Shaping a minibinder against a MarR family regulator

An arginine at the end of a helix stands out on the surface of this target, a MarR family transcriptional regulator from unclassified Methanosarcinaceae. It has a leucine beside it and more positive side chains nearby, while a tryptophan marks another part of the site. The structures and binding outcomes described here all come from computation, not measurement.

The target sequence: MTIDWNDNFSEYELHIIYKICLRGRICNRHIEGENLCQGVRSDKIGSVKKALKELERKEIIHSYKTQNRYDYCIPNENYRSAINLLKRYAPTYEWIKNI

The starting design, an 89-residue minibinder: RLLKVSEVVKYVQNMDEIPDSEVEAILIYLSFMKEKLKKKGKVPVQELSEEEKKEIEKLALKQALAQGLSEEDFKEGMKKLREAIKKLQ

This is the structural model for those sequences.
Amino acid sequence: MTIDWNDNFSEYELHIIYKICLRGRICNRHIEGENLCQGVRSDKIGSVKKALKELERKEIIHSYKTQNRYDYCIPNENYRSAINLLKRYAPTYEWIKNI
Amino acid sequence: RLLKVSEVVKYVQNMDEIPDSEVEAILIYLSFMKEKLKKKGKVPVQELSEEEKKEIEKLALKQALAQGLSEEDFKEGMKKLREAIKKLQ
């Protein structure tokens, strides 16, 4: 199955991809779902959770259930494409071009 | 020992205790550093002079402010970056 990187991504999907890439959570290293919700207004947390499910359905991220939480990462094969996606939507993020 | 920018990036991204805003500030700086080293045909971060680091810091601060980061977060990020490089070399 081929990921459609030219699809429309919601602001919440882009937020998730951004945080995962910022912290370099390429699979073997995970980020907590609650960390992905940090700083998000309480009425938008549902939108973030919905976006997490959509990104997983698109096979852009992987989820892992640990003890009593879900953690997430970007598979290595998706990382470069995720960075290129972020550059298209937020070209002012200078650090992106050198990761 | 000699350090690559990529090694510093990885170390900083793994510092779970520092805020995202400080990681952003550090990565902005490191992106400019990497570009400067590339233009010089050099790899180790140690190939940059203090004058070059000062120039990069000015450019990175300008970019950080443009992205909505505070000058306080940028300064704290730079402090932590200097400590990280010291530890790594």
């Amino acid at each position: 199955m081929t990921i459609d990187w030219n699809d429309n991504f919601s602001e919440y999907e882009l937020h998730i991809i951004y945080k995962i890439c910022l912290r370099g959570r390429i699979c073997n290293r995970h980020i907590e779902g609650e960390n992905l919700c940090q700083g998000v207004r309480s009425d938008k947390i549902g939108s973030v959770k919905k976006a997490l499910k959509e990104l997983e359905r698109k096979e852009i991220i992987h989820s892992y259930k640990t003890q009593n939480r879900y953690d997430y990462c970007i598979p290595n094969e998706n990382y470069r494409s995720a960075i290129n996606l972020l550059k298209r939507y937020a070209p002012t993020y200078e650090w992106i071009k050198n990761i | 020992r000699l350090l690559k920018v990529s090694e510093v990036v990885k170390y900083v991204q793994n510092m779970d205790e520092i805020p995202d805003s400080e990681v952003e500030a550090i990565l902005i700086y490191l992106s400019f550093m990497k570009e400067k080293l590339k233009k010089k045909g050099k790899v180790p971060v140690q190939e940059l002079s203090e004058e070059e680091k000062k120039e990069i810091e000015k450019l990175a601060l300008k970019q950080a402010l443009a992205q909505g980061l505070s000058e306080e977060d940028f300064k704290e990020g730079m402090k932590k970056l200097r400590e990280a490089i010291k530890k790594l070399q």

Each variant is made from the running best and compared with it, beginning with the starting design.

Lys34Tyr, in the binder's second helix, is disfavored by the calculation. The lysine lies against target Asn98 and hydrogen bonds to its backbone, whereas the tyrosine finds no lasting partner. The binder shifts, its Ser31 loses hold of target Trp95 and its bond to Asn98, and its Gln13 lets go of target Cys21.

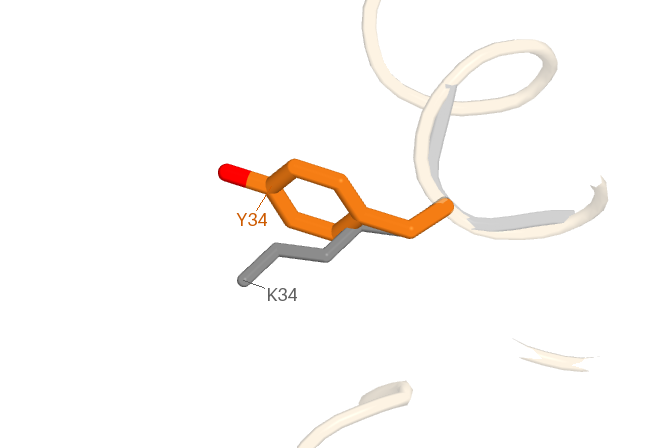
Lys34Tyr with the old binder laid onto the new pose, old side chain gray and new orange; target residues, blue in close-ups, are too distant to appear. Dashes in these pictures mark polar contacts in a single prediction; a bond that most other predictions lack is treated as absent in the text.

Asp20Tyr, earlier in that helix, is predicted to be very harmful. The aspartate forms salt bridges with target Lys19 and Arg23 and touches Leu22. With tyrosine, the binder cannot be placed reliably, probably because a bulky neutral ring cannot replace a compact negative charge here.

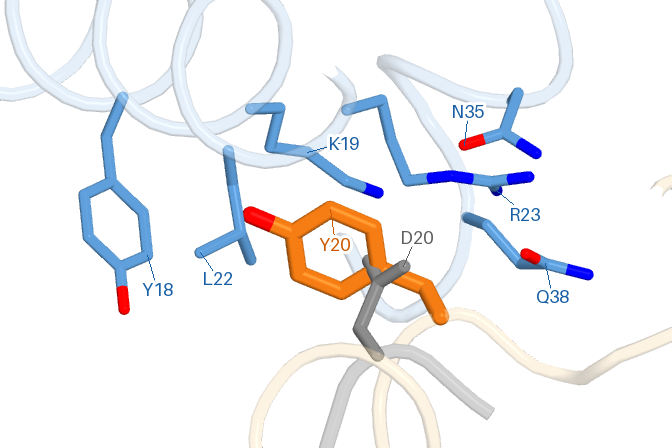
Asp20Tyr with nearby target residues, including Lys19, Leu22 and Arg23.

Gln13Met, in the first helix, is expected to hurt badly. The glutamine hydrogen bonds to the backbone of target Cys21 and Leu22 while resting against Leu22 and Arg23. Methionine has similar reach but no amide to donate those bonds, which may be why no dependable binding arrangement emerges.

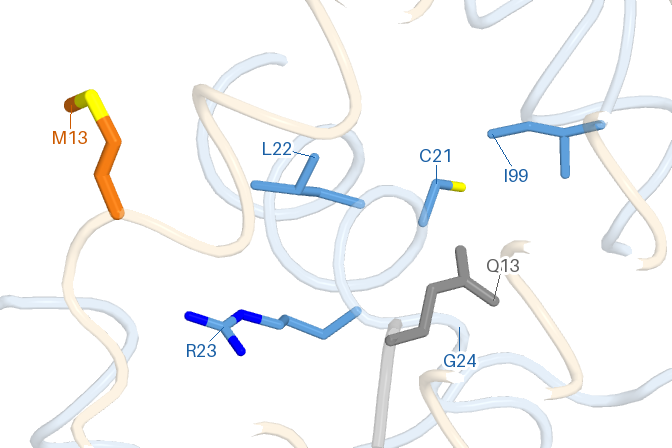
Gln13Met laid onto the earlier pose, beside target Cys21, Leu22 and Arg23.

In the third helix, Gln67Val is predicted to be harmless, though no improvement. Contact moves from target Tyr93 to Thr92, and the binder gives up some interactions with target Cys21 and Asn98 at no evident cost. The glutamine stays.

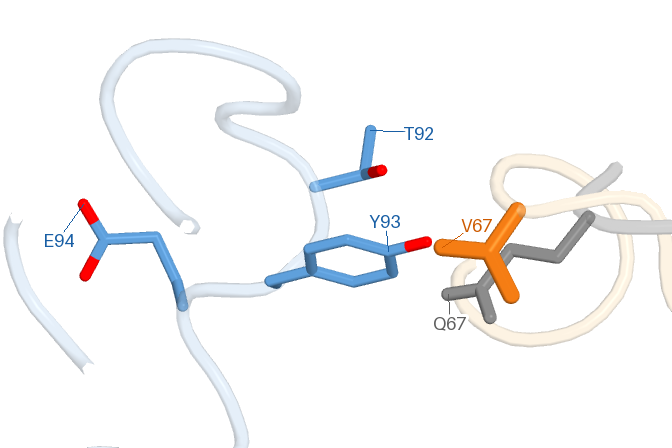
Gln67Val with target Thr92, Tyr93 and Glu94.

The calculation strongly disfavors Asp16Tyr, in the loop after the binder's first helix. The aspartate makes salt bridges with target Arg25 and Arg29, and the tyrosine variant has no convincing position on the target. This result alone cannot separate lost charge from added bulk.

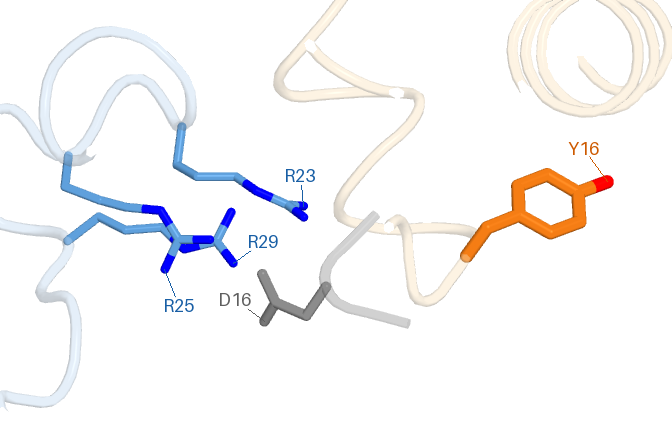
Asp16Tyr laid onto the earlier pose, near target Arg23, Arg25 and Arg29.

Gln13Asp is predicted to do considerable harm. The aspartate forms a salt bridge with target Arg29, and its backbone bonds to Arg25 and Arg29. But the glutamine's bonds to the target backbone are gone, and binder Ser31 and Lys34 lose contacts with target Asn98. A new charge pair seems a poor exchange for the amide's fit.

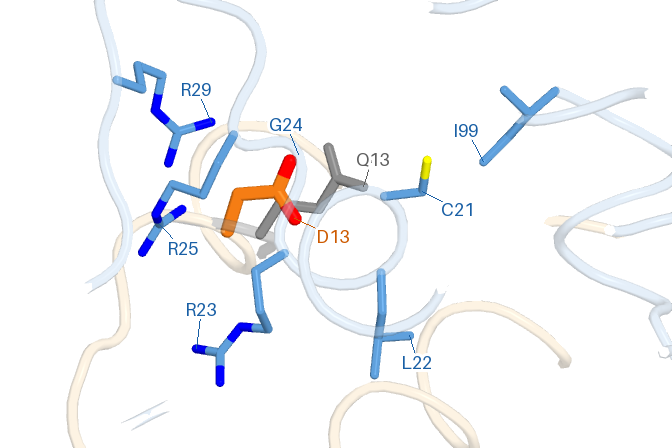
Gln13Asp among target residues including Cys21, Leu22, Arg25 and Arg29.

Glu24Asp, in the second helix, is expected to hurt. Glutamate hydrogen bonds to target Tyr18 and leans on Leu22, while aspartate, one carbon shorter, only grazes them. Binder Asp20 and Val23 also come away from Leu22, and binder Gln13 loses its bond to target Cys21. With charge unchanged, reach is the likely problem.

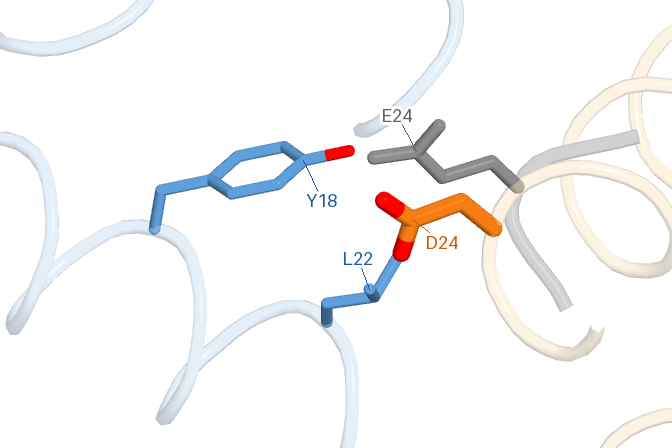
Glu24Asp with target Tyr18 and Leu22.

Met15Ser, in the binder's loop, comes out neutral in the calculation. Either residue bonds to target Arg23 through its own backbone, which plausibly makes the side chain unimportant. Binder Gln13 gains a backbone bond to Arg23, while binder Asp20 slips off target Leu22. The mutation is not kept.

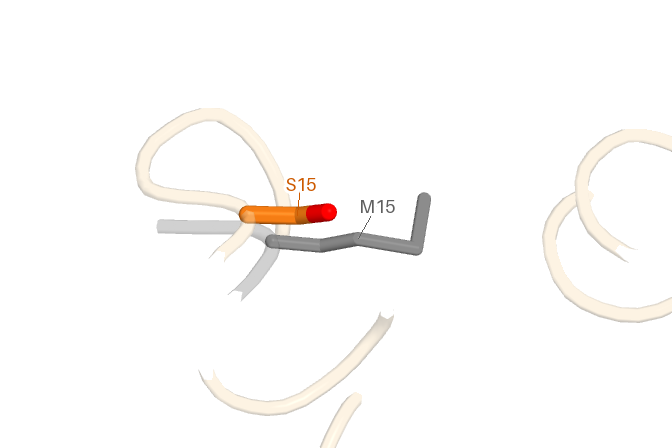
Met15Ser, with no target residue near enough to draw.

Gln67Ile is expected neither to help nor to hurt. Like valine, isoleucine touches target Thr92 in place of Tyr93, and some contact with target Asn98 disappears. Branched hydrophobic side chains appear tolerable here, but the starting design remains the running best.

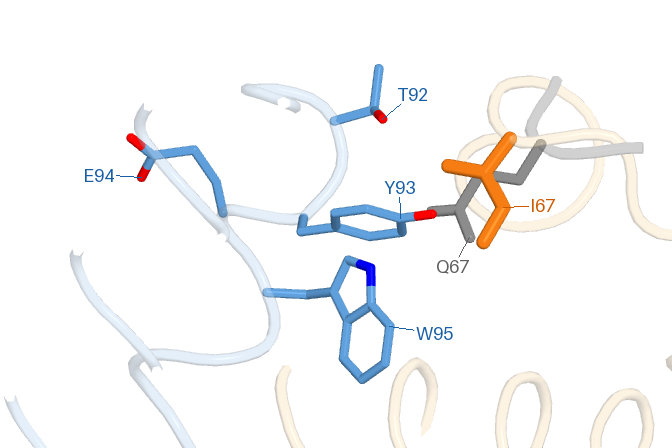
Gln67Ile with target Thr92, Tyr93, Glu94 and Trp95.

Gln13Phe is heavily disfavored by the calculation. A phenyl ring cannot reproduce glutamine's hydrogen bonds to target Cys21 and Leu22, and the binder's placement becomes uncertain. Methionine, aspartate and phenylalanine all lack a side-chain hydrogen bond donor, suggesting that this position needs one.

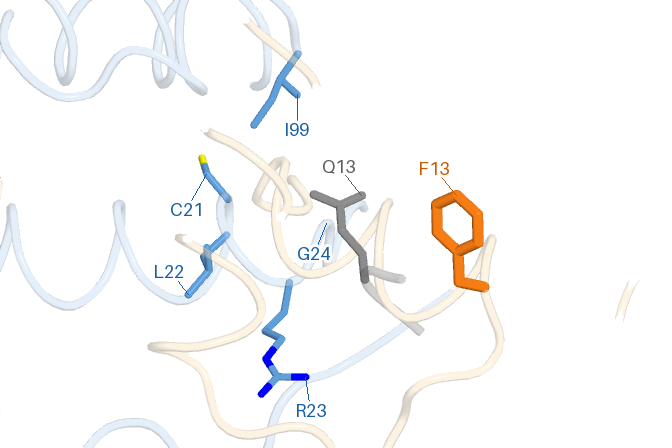
Gln13Phe laid onto the earlier pose, beside target Cys21, Leu22 and Arg23.

Asp16Ser is predicted to be helpful and becomes the running best. The salt bridges to target Arg25 and Arg29 vanish, and serine only brushes Arg23, so the contacts do not explain the gain. The charge is apparently dispensable, which points to bulk as tyrosine's problem in this loop.

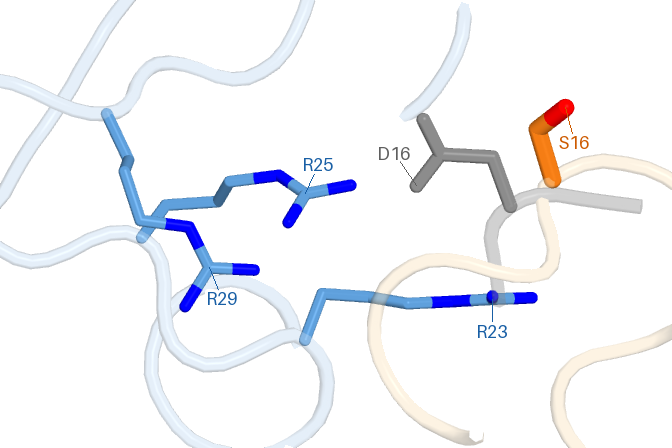
Asp16Ser with target Arg23, Arg25 and Arg29.

Glu24Asp, now made alongside Ser16, is expected to hurt severely. In this running best, the glutamate bonds to target Tyr18 and lies against both Tyr18 and Leu22. Shortening it leaves no trustworthy model of the complex, again suggesting that length matters.

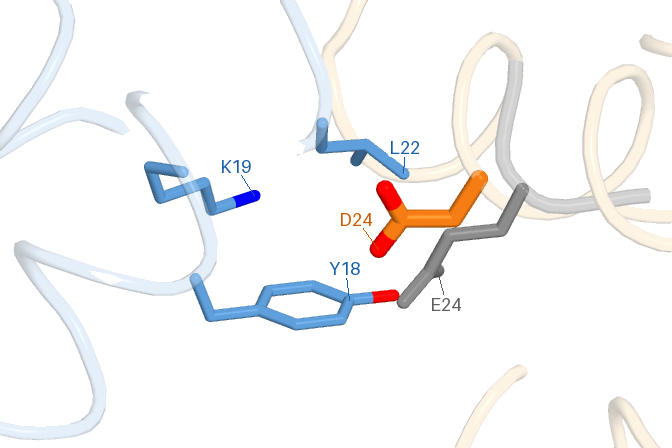
Glu24Asp with target Tyr18, Lys19 and Leu22.

The calculation also weighs heavily against Glu24Gln. Glutamine keeps the bond to target Tyr18 but loses the snug contact with Tyr18 and Leu22, and the binder moves. Along the second helix, Leu27 leaves target Ile99, Ser31 loses its bond to the backbone of target Trp95, and Glu35 its bond to target Asn98. Position 24 seems to need the carboxylate as well as the length.

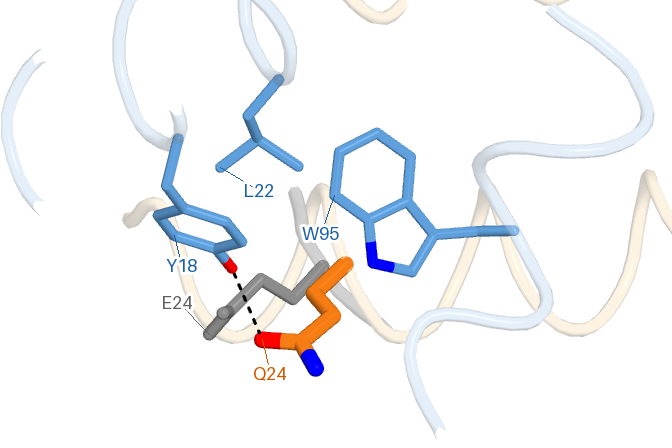
Glu24Gln with target Tyr18, Leu22 and Trp95.

Val9Ile, in the first helix, is favored by the calculation and joins Ser16 in the running best. Both side chains rest on target Ile99, and isoleucine's extra carbon may fill that hydrophobic contact more fully. Binder Val23 also comes into contact with target Arg23.

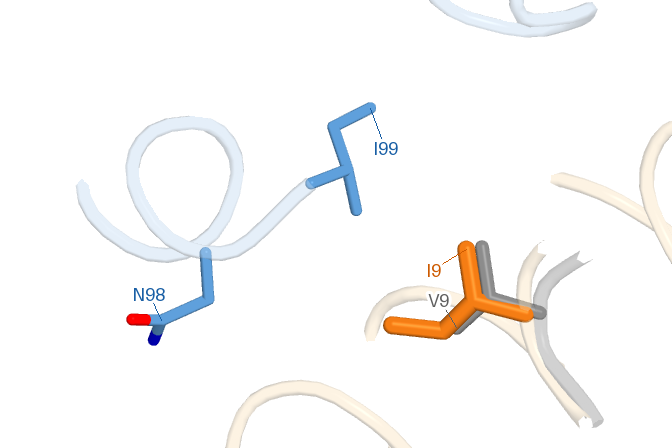
Val9Ile with target Asn98 and Ile99.

Ile28Val, in the second helix, is predicted to be harmful. Both residues touch target Trp95, so no lost partner accounts for the result. The smaller valine may simply cover less of the broad indole ring.

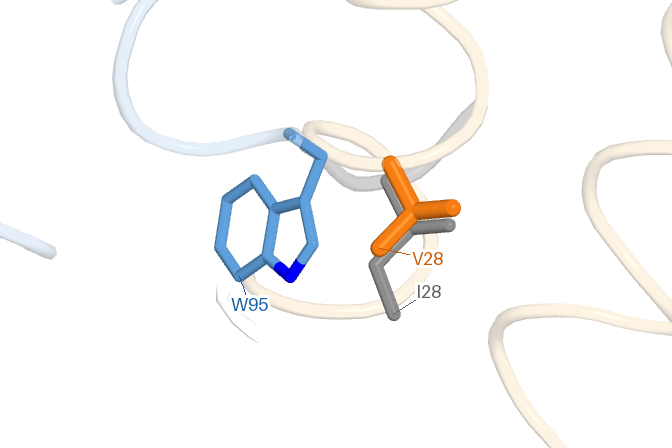
Ile28Val with target Trp95.

Gln67Asn is expected to hurt a great deal. In the running best, the glutamine lies against target Tyr93 and Trp95 and hydrogen bonds to Trp95. Asparagine holds no stable contact, and the binder shifts, parting its Glu24 from target Leu22 and its Ser31 from close contact with target Asn98. Valine and isoleucine were tolerated, albeit in the starting design, so asparagine may lack both glutamine's reach and their hydrophobic surface.

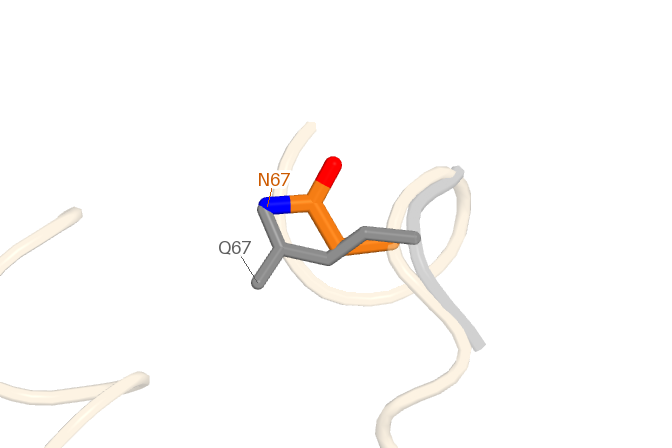
Gln67Asn with the old binder laid onto the new pose, and no target residue close enough to draw.

The best design overall carries Val9Ile and Asp16Ser. The calculation favors it by a wide margin over the start and models its interface with confidence.

Its sequence: RLLKVSEVIKYVQNMSEIPDSEVEAILIYLSFMKEKLKKKGKVPVQELSEEEKKEIEKLALKQALAQGLSEEDFKEGMKKLREAIKKLQ

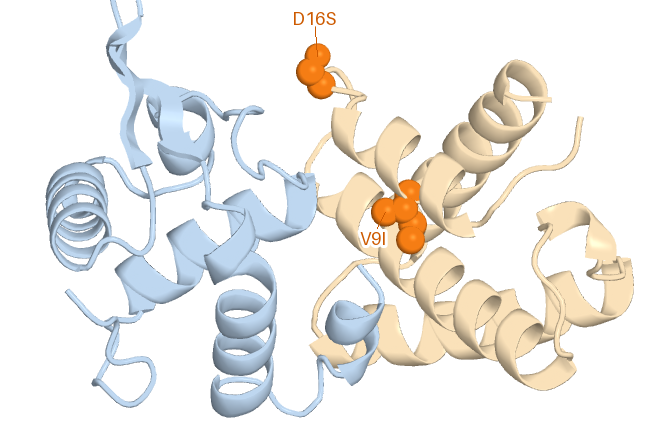
The whole final complex, target pale blue and binder pale orange, with the Val9Ile and Asp16Ser side chains as orange spheres.

Around target Leu22 and Arg23, the predictions favor precise polar chemistry from the binder: glutamine at 13 to bond to the target backbone, aspartate at 20 to pair with Lys19 and Arg23, and glutamate at 24 to reach Tyr18. The binder's loop holds Arg23 through the backbone of positions 15 and 18, with serine tolerated at 15 and preferred at 16.

Around target Trp95, Asn98 and Ile99, they favor isoleucine over valine at binder positions 9 and 28, lysine at 34 to meet Asn98, and glutamine at 67, where valine and isoleucine were acceptable in the starting design. They argue against the aromatic replacements tried at 13, 16, 20 and 34, against shortening 24 or 28, against asparagine at 67, and against giving up the amide at 13 or the charge at 24.